Scientist: The target is a bacterial lactonase family protein: MTISDADARPRAVLGYLPDGTTNLVFADAQGTSRAVVGVEPDGSTHALFSDRAGKIRTLVGVGADGVPSVSVLNENQGGGSPEAP

The starting antibody Fv is: VH: QVQLQQSGPELVRPGVSVKISCKGSGYDFQISNMHWVKQSHAESLEWIGVIKPIDSETNYNQKFKDKATMTVDISSSTAYLELARLTSEDSAIYYCARSAYFSSVMMYWGQGTLVTVSS VL: DIVMTQTPKFLLVSAGDKVTITCKASQSIGKYITWYQQKPGQSPKLLIYYADKRFTGVPDRFTGSGYGTDFTFTISTVQAEDLAVYFCQQSYSSPATFGGGTKVEIK

Structure prediction before any mutation:
């Protein structure tokens, strides 16, 4: 399921990935994935947020064992954007 | 389909190094963890360590700290295991395995890479 | 390191039999135990995580139970395709450690 803006750019995608993850991805007007919420096939969860350059800066989630965790990353650590539509 | 595609078999002499690759596809490589496991024979599995691709943070089994080096290349979705100063005791099948970012459950495994150290 | 003592090492059974495999941890690991299946010539496959949770696509004849130090893995009605080596693994404390494996042969 995809929600698009007036220029037909994807802005929100609800998906089921090949690895069995279900997620909701939000992209900005430049096509950069900025926010993701997902559930992995082992039942673990995550929410992650990227800056305008596509660098992941914050991850929060709960592991398959029920343990909550938070990761905060600077612009040199975050890699690329989460997978987008 | 999740796929962890490992490099092919290695036949090497004692004392050299080998570098094994593991290319991940069908999932978000950078927001997951990559584990490495050694299988010396059918009933011997040993955990080598784990690397987080997003920041290259590693956690090694102390037994392998001076033997193994784990690295990643996010742009190619590839994890690497380098084994140094090989001896016959390093002959084994080496697997990569993927877990979710906040989990250590190894959900998907590569096909394995056979390393044979010959005299 | 936490030692995982897995028994038995070998089982020869008939199709339809119940298979029971146990792992004992050298200290309490709560429910942080995982069970893998490795068929001949294949890589390990995840069956059970967090002691009793079946992974996606795993048939319901495979079950796990236990808490603390004593854990049980069961195949309720073994089938020919279940011929494999089975491993337990703890993830409570680094380094993760595996049991010695149980080879299950049919007939």
């Amino acid at each position: 399921m995809t929600i698009s803006d007036a220029d037909a750019r994807p802005r929100a995608v609800l998906g089921y990935l090949p690895d069995g993850t279900t997620n909701l991805v939000f992209a900005d007007a430049q096509g950069t994935s900025r926010a993701v919420v997902g559930v992995e096939p082992d039942g673990s969860t995550h929410a992650l947020f990227s800056d305008r350059a596509g660098k992941i800066r914050t991850l929060v989630g709960v592991g398959a064992d029920g343990v909550p965790s938070v990761s905060v990353l600077n612009e040199n650590q975050g890699g690329g954007s989460p997978e987008a539509p | 389909q999740v796929q962890l595609q490992q490099s092919g078999p290695e036949l090497v002499r004692p004392g050299v190094s080998v570098k094994i690759s593991c290319k991940g596809s069908g999932y978000d490589f950078q927001i997951s963890n990559m584990h490495w496991v050694k299988q010396s024979h059918a009933e011997s599995l040993e955990w080598i360590g784990v690397i987080k691709p997003i920041d290259s943070e590693t956690n090694y089994n102390q037994k392998f700290k001076d033997k193994a080096t784990m690295t990643v290349d996010i742009s190619s979705s590839t994890a690497y295991l380098e084994l140094a100063r090989l001896t016959s005791e390093d002959s084994a099948i080496y697997y990569c395995a993927r877990s979710a970012y906040f989990s250590s459950v190894m959900m998907y495994w590569g096909q394995g890479t056979l390393v044979t150290v010959s005299s | 390191d936490i030692v995982m003592t897995q028994t038995p090492k070998f089982l020869l059974v008939s199709a339809g039999d119940k298979v029971t495999i146990t792992c004992k941890a050298s200290q309490s690991i709560g429910k942080y135990i995982t069970w893998y299946q490795q068929k001949p010539g294949q890589s390990p496959k995840l069956l059970i995580y967090y002691a009793d949770k079946r992974f996606t696509g795993v048939p319901d004849r495979f079950t796990g139970s236990g808490y603390g130090t004593d854990f049980t893995f069961t195949i309720s009605t073994v089938q020919a395709e279940d011929l494999a080596v089975y491993f337990c693994q703890q993830s409570y404390s680094s380094p993760a450690t595996f049991g010695g494996g149980t080879k299950v042969e049919i007939k």

Where do they meet?

Colleague: Heavy CDR-H3 lies across the target's strands, around His46, Leu59 and Ser71. Both chains also meet acidic target loops carrying Asp19, Asp42 and Asp65. Numbering runs sequentially along each chain. All structures and binding changes here come from computer prediction, not laboratory measurement.

Scientist: Take heavy Ile54Val, in CDR-H2, where isoleucine touches target Ile56, Leu73 and Gly78. Is it correct that this variant is predicted to outperform the starting design?

Colleague: Correct, by a wide margin, and it becomes the parent for further changes. Valine keeps target Ile56 and Leu73 but releases Gly78. Heavy Gln30 leaves target Gly80, while heavy Ile31 gains target His46 and Leu59. The smaller side chain may let the neighboring loop settle against the strands.

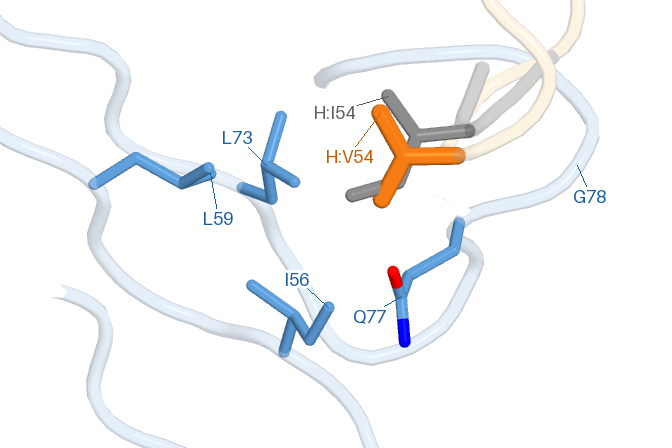
Heavy Ile54Val near target Ile56, Leu73 and Gly78, with the old side chain gray, the new one orange and target residues blue. Only one of the repeated predictions is pictured each time, with dashes for its possible hydrogen bonds; the text goes by what most predictions agree on, which may be fewer bonds.

Scientist: Heavy Ala100Thr changes a CDR-H3 residue resting against target Glu40. Is predicted binding up, down or flat?

Colleague: Down, so the parent stays. Threonine adds a hydrogen bond to target Asp42, but heavy Phe102 loses target Leu59. In this setting, the polar gain may cost hydrophobic packing nearby.

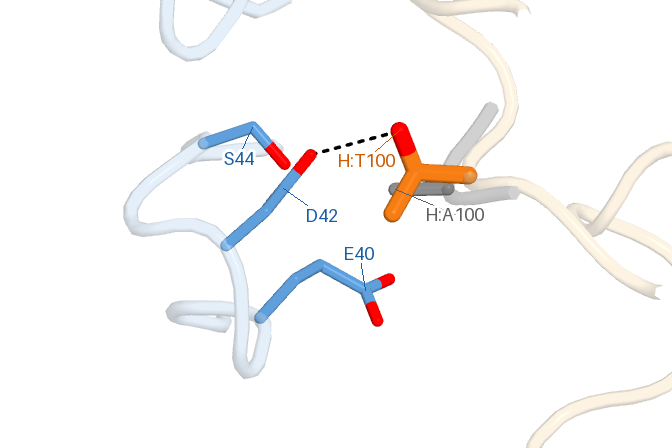
Heavy Ala100Thr beside target Glu40, Asp42 and Ser44.

Scientist: Consider heavy Met34Ile, Pro53Thr and Ser56Gly. Only the serine reaches the target, grazing Gly78. Is predicted binding lower or higher?

Colleague: Neither; it is essentially the same, and the changes are dropped. None of the new residues holds a steady contact, which probably explains the indifference.

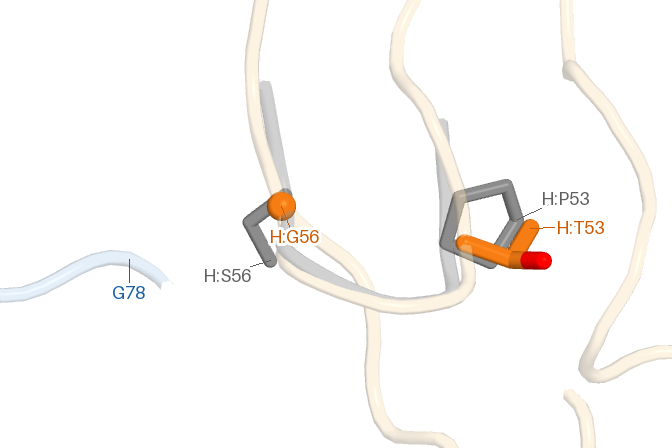
Heavy Ser56Gly and Pro53Thr with target Gly78.

Scientist: What about heavy Asp55Ser, Ser103Ile and Tyr108Trp? The old residues hydrogen-bond, respectively, to the target's Gly79 and Gly80 backbone, Asp42, and Asp19 backbone. Is this predicted to beat the parent?

Colleague: No, it falls far behind. All those bonds disappear. Heavy Ile103 lies against target Ala64 and Asp65, heavy Trp108 against target Asp19 and Pro41, and heavy Phe102 loses target His46. Greasy bulk seems a poor substitute for hydrogen bonding beside acidic loops, though no change is isolated.

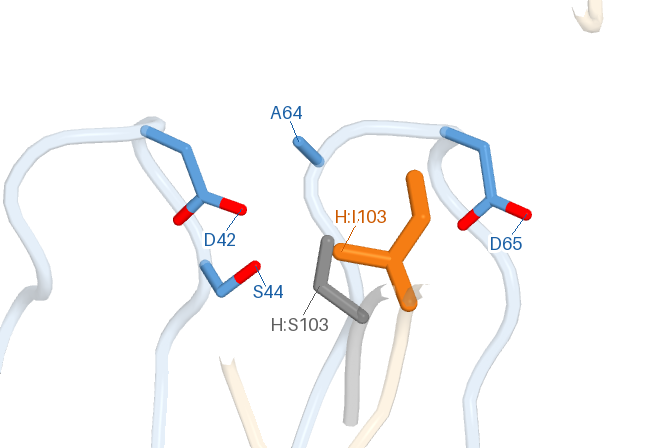
Heavy Ser103Ile among target Asp42, Ser44, Ala64 and Asp65.

Scientist: Heavy Asp55Asn alone alters the residue whose backbone bonds to target Gly79 and Gly80. Up, down or flat in the prediction?

Colleague: Flat, so it is not kept. Asparagine touches target Gln77 instead, suggesting that those backbone bonds and the negative charge contribute little.

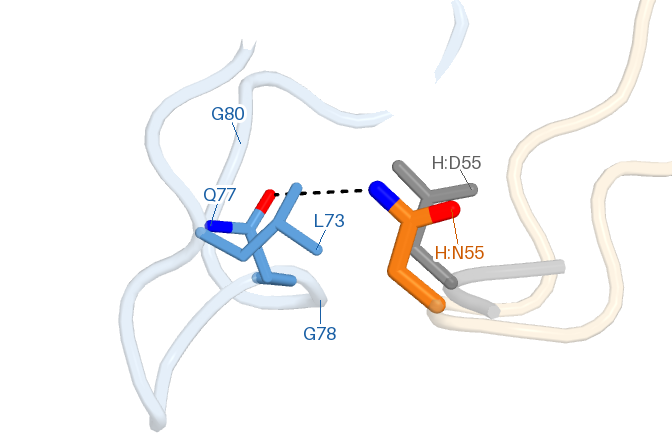
Heavy Asp55Asn near target Gln77, Gly78 and Gly80.

Scientist: Now heavy Ile31Asn and Phe102Ile, with light Tyr50Lys. The isoleucine touches target His46, Leu48 and Leu59; the phenylalanine, target His46, Leu59 through Gly61 and Ser69; the tyrosine, target Asp65. Is expected binding lower or higher?

Colleague: Much lower, with no reliable placement of the antibody, so there are no new contacts to read. Losing two rings and a hydrophobic contact together plausibly removes too much support.

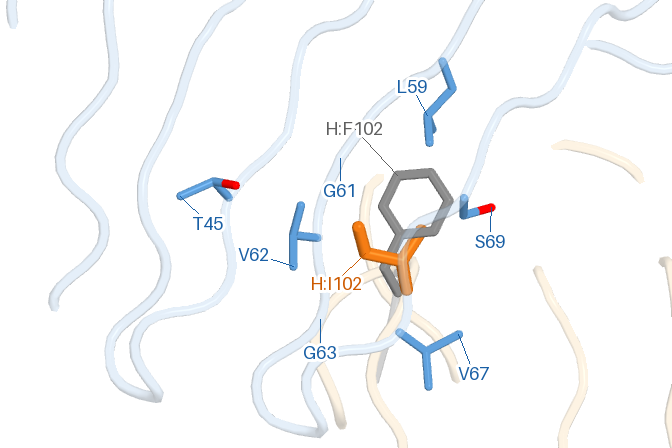
Heavy Phe102Ile beside target Leu59, Gly61 and Ser69.

Scientist: Take heavy Gln30Glu, Asp55Asn and Val105Pro, with light Ser91Asp. The glutamine touches target Ile56, the aspartate bonds to target Gly79 and Gly80, the valine skims target Asp42, and the serine has no stable contact. Does the prediction put this ahead?

Colleague: It does, making this the new parent. Heavy Glu30 keeps target Ile56, heavy Asn55 meets target Gly78, and the other two make no lasting contact. Heavy Ser103 gains a hydrogen bond to the target's Ala64 backbone. Proline might steady CDR-H3, but the credit belongs to the set.

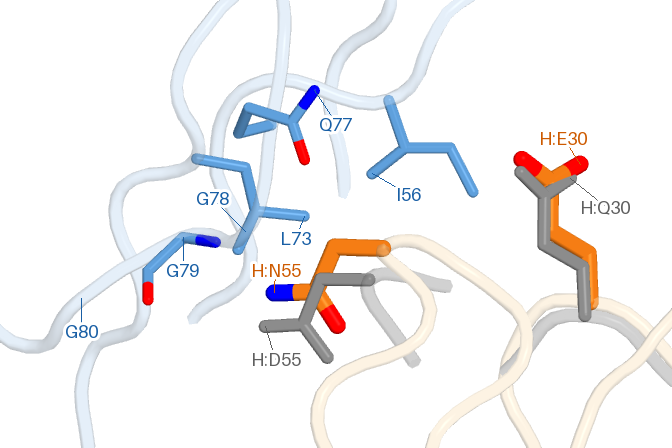
Heavy Asp55Asn and Gln30Glu near target Ile56 and Gly78.

Scientist: Next is heavy Ser103Leu with light Tyr49Asn, Tyr50Arg and Phe55Thr. The serine bonds to target Asp42 and Ala64, while the rings cover target Pro41, Asp42, Ala64 and Asp65. Does computed binding go up, down or stay flat?

Colleague: Sharply down, and the complex has no dependable arrangement. These loops seem to need ring surfaces and well-placed hydrogen bonds, which an added positive charge does not replace here.

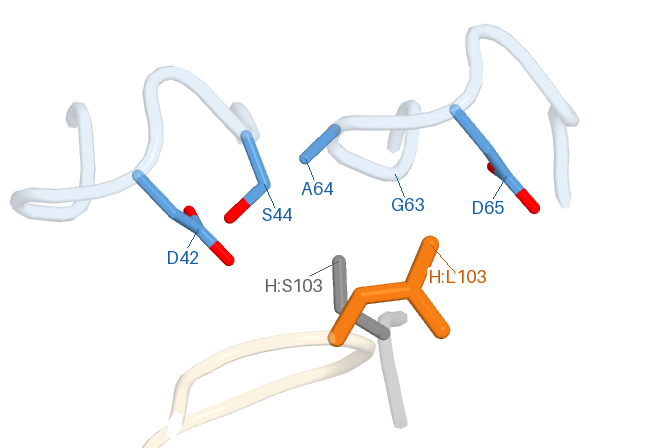
Heavy Ser103Leu near target Asp42, Ala64 and Asp65.

Scientist: Heavy Ser56Asp changes a CDR-H2 residue with no steady target contact. Lower or higher, as modelled?

Colleague: About the same, so serine stays. Aspartate also makes no contact, and its charge is probably too distant to matter.

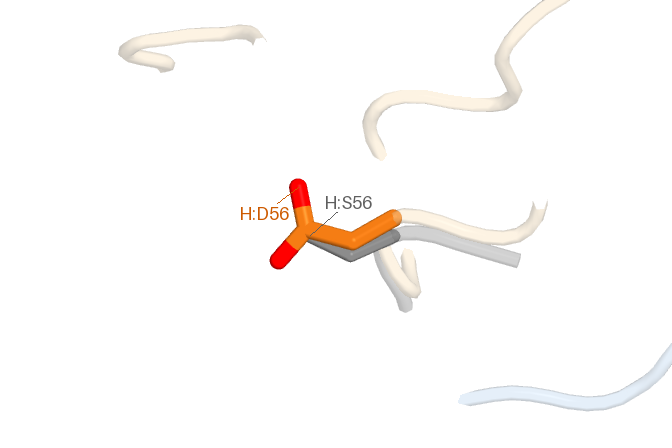
Heavy Ser56Asp, with no target residue close enough to draw.

Scientist: Consider heavy Ala100Thr and Met107Leu, with light Ala51Val. The heavy alanine touches target Glu40, the methionine touches target Pro41 and Asp42, and the light alanine makes no contact. Is this expected to outperform the parent?

Colleague: Yes, and all three carry forward. Heavy Thr100 now hydrogen-bonds to both target Asp42 and Ser44, while heavy Phe102 keeps target Leu59. Heavy Leu107 retains only target Asp42, and light Val51 stays clear. Threonine alone hurt the earlier parent, so its value apparently depends on the surrounding residues.

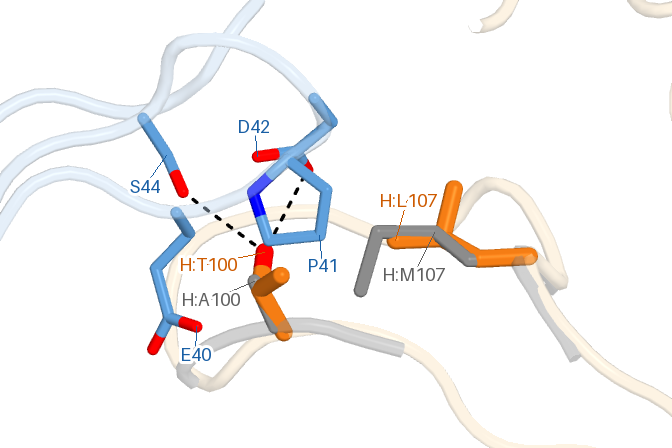
Heavy Ala100Thr and Met107Leu beside target Glu40, Pro41, Asp42 and Ser44.

Scientist: Heavy Ile31Trp replaces the CDR-H1 residue against target His46, Leu48 and Leu59. Is the prediction up, down or flat?

Colleague: Down. Tryptophan keeps both target leucines and reaches Ile56, but both it and heavy Phe102 lose target His46. The large ring probably disturbs a fit that suits isoleucine.

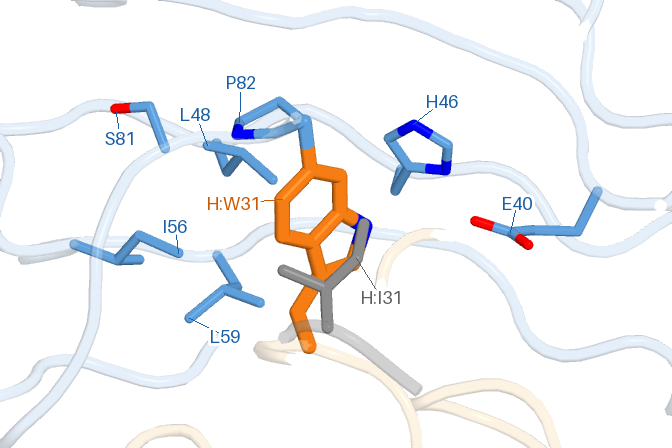
Heavy Ile31Trp among target His46, Leu48, Ile56 and Leu59.

Scientist: How about heavy Asp28Trp, Arg98Tyr and Tyr101Val? The aspartate brushes target Leu17, the arginine forms salt bridges with target Asp19 and Glu40, and the tyrosine touches target Leu59 and bonds to Ser71. Is predicted binding lower or higher?

Colleague: Lower. Heavy Trp28 finds target Val36 and Leu48, but heavy Tyr98 offers just a hydrogen bond to target Asp19, and heavy Val101 hardly reaches target Leu59. The new packing seemingly cannot repay the lost charge pairing and ring contacts.

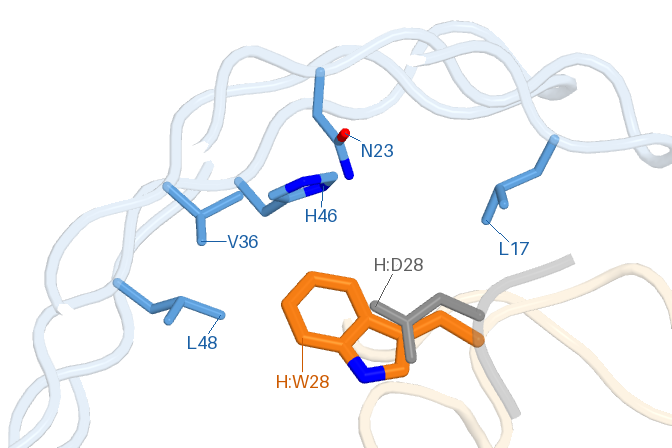
Heavy Asp28Trp near target Leu17, Val36 and Leu48.

Scientist: Now heavy Asp28Ile, Glu30Asp and Val54Leu, with light Lys53Thr. The aspartate grazes target Leu17, the glutamate touches target Ile56, the valine touches target Ile56 and Leu73, and the lysine has no steady partner. Is this predicted to do better?

Colleague: No, it underperforms. Heavy Ile28 meets target Leu17 and Pro82, heavy Asp30 bonds to the target's Gly80 backbone, and heavy Leu54 adds target Gly78. Heavy Phe102 loses target His46. The Gly78 and Gly80 contacts recall the starting design, hinting that reaching for that tail compromises the fit on the strands.

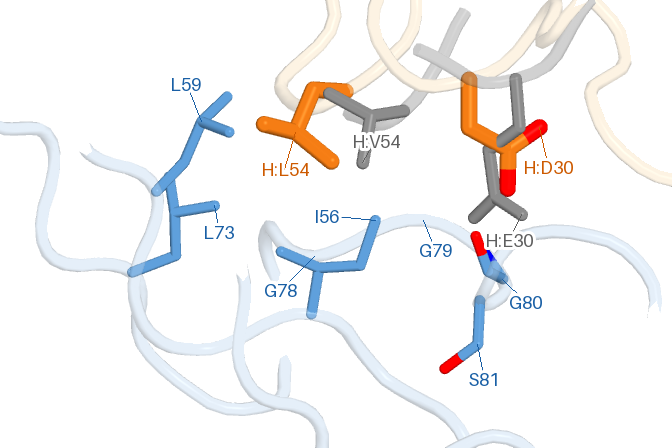
Heavy Val54Leu and Glu30Asp near target Ile56, Leu73, Gly78 and Gly80.

Scientist: Take heavy Glu30Asp, Asn55Phe and Phe102Tyr. The glutamate touches target Ile56, the asparagine skims target Leu73, and the phenylalanine spans target His46, Leu59 through Gly61 and Ser69. Up, down or flat in the model?

Colleague: Far down, and the antibody shifts. Heavy Tyr102 bonds to target Ser71 and the Leu59 backbone but leaves His46. Heavy Phe55 also meets target Ser71, while heavy Tyr101 loses it. Either newcomer may be displacing that established contact.

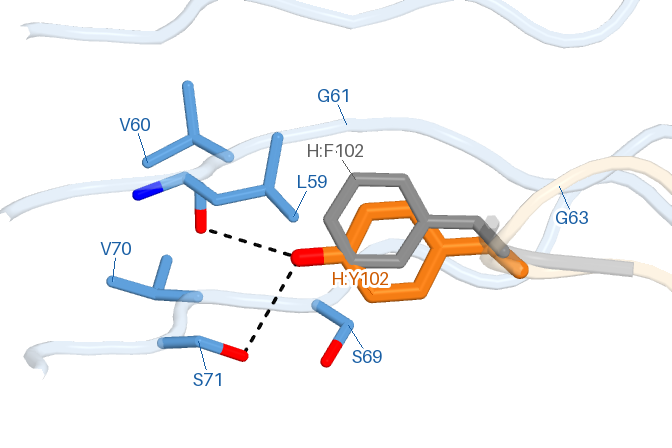
Heavy Phe102Tyr beside target Leu59, Gly61, Ser69 and Ser71.

Scientist: Consider heavy Val54Ile, Thr100Leu and Phe102Gln, with light Phe55Trp. The valine touches target Ile56 and Leu73, the threonine bonds to target Asp42 and Ser44, the heavy phenylalanine covers the strands around target Gly61, and the light one touches target Pro41. Is expected binding lower or higher?

Colleague: Far lower, and the docking is uncertain. A likely cause is swapped chemistry: a polar side chain where a ring lay, and a greasy one where a hydroxyl bonded. Restoring the less favored isoleucine may add to it.

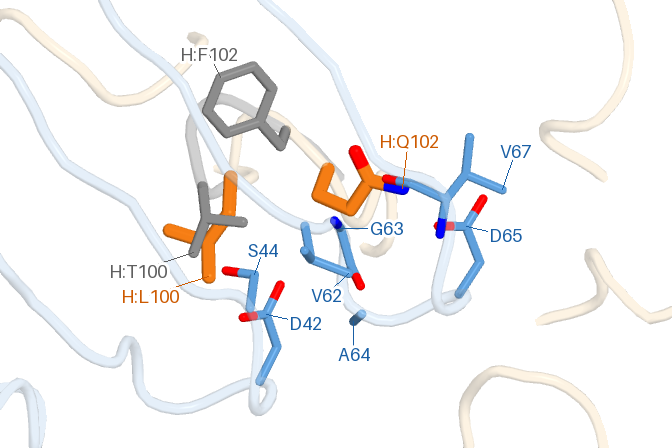
Heavy Phe102Gln and Thr100Leu overlaid on the parent's pose, near target Asp42, Ser44 and Val62.

Scientist: What about heavy Arg98Leu, Phe102Pro and Tyr108Gln, with light Phe55Gly? The arginine pairs with target Asp19 and Glu40, the heavy phenylalanine covers the strands, the tyrosine bonds to target Asp19, and the light phenylalanine touches target Pro41. Does the prediction favor this over the parent?

Colleague: No, it is far worse, with no trustworthy binding position. Removing the salt bridges and three rings presumably strips several anchors at once.

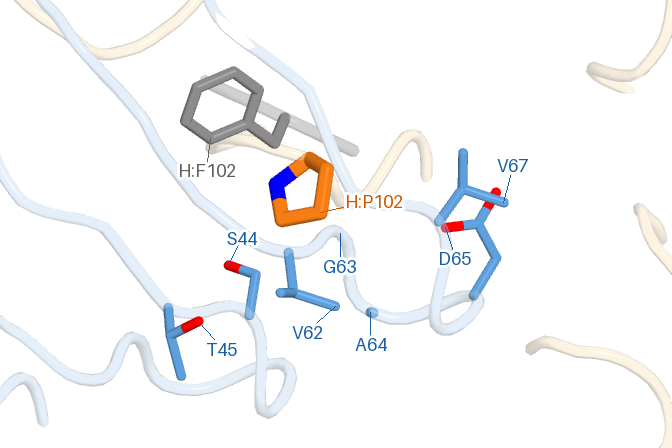
Heavy Phe102Pro overlaid on the parent's pose, near target Ser44, Thr45 and Val62.

Scientist: Which design comes out best?

Colleague: The current parent, with heavy Gln30Glu, Ile54Val, Asp55Asn, Ala100Thr, Val105Pro and Met107Leu, plus light Ala51Val and Ser91Asp. Its interface is confidently modelled, and it is predicted to bind far better than the start: VH: QVQLQQSGPELVRPGVSVKISCKGSGYDFEISNMHWVKQSHAESLEWIGVIKPVNSETNYNQKFKDKATMTVDISSSTAYLELARLTSEDSAIYYCARSTYFSSPMLYWGQGTLVTVSS VL: DIVMTQTPKFLLVSAGDKVTITCKASQSIGKYITWYQQKPGQSPKLLIYYVDKRFTGVPDRFTGSGYGTDFTFTISTVQAEDLAVYFCQQDYSSPATFGGGTKVEIK

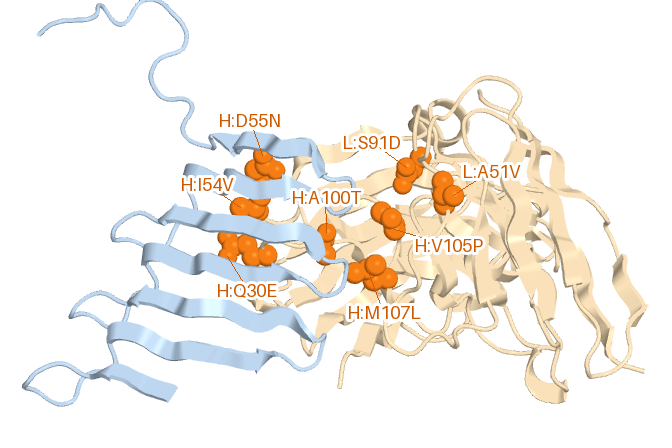
The final complex, with the target pale blue, the binder pale orange and changed side chains as orange spheres.

Scientist: So what does this target want?

Colleague: On the strands, the predictions favor close-fitting, largely hydrophobic side chains: heavy Phe102 over target His46 and Leu59 through Gly61, heavy Ile31 beside it, and heavy Tyr101 bonding to target Ser71. Compact heavy Val54 suits target Ile56 and Leu73.

Around the acidic loops, they favor heavy Arg98 pairing with target Asp19 and Glu40, heavy Tyr108 bonding to the Asp19 backbone, and small hydroxyls beside target Asp42: heavy Ser103 and, in the right surroundings, heavy Thr100. Light Tyr32, Tyr49, Tyr50 and Phe55 supply rings against the target's Pro41, Asp42 and Asp65 loops.

They disfavor extra bulk at heavy 31 or 54, greasy replacements for those hydroxyls, and new contacts that cost heavy Phe102 its hold on target His46. Every variant replacing that phenylalanine fares far worse, though each carries other changes too.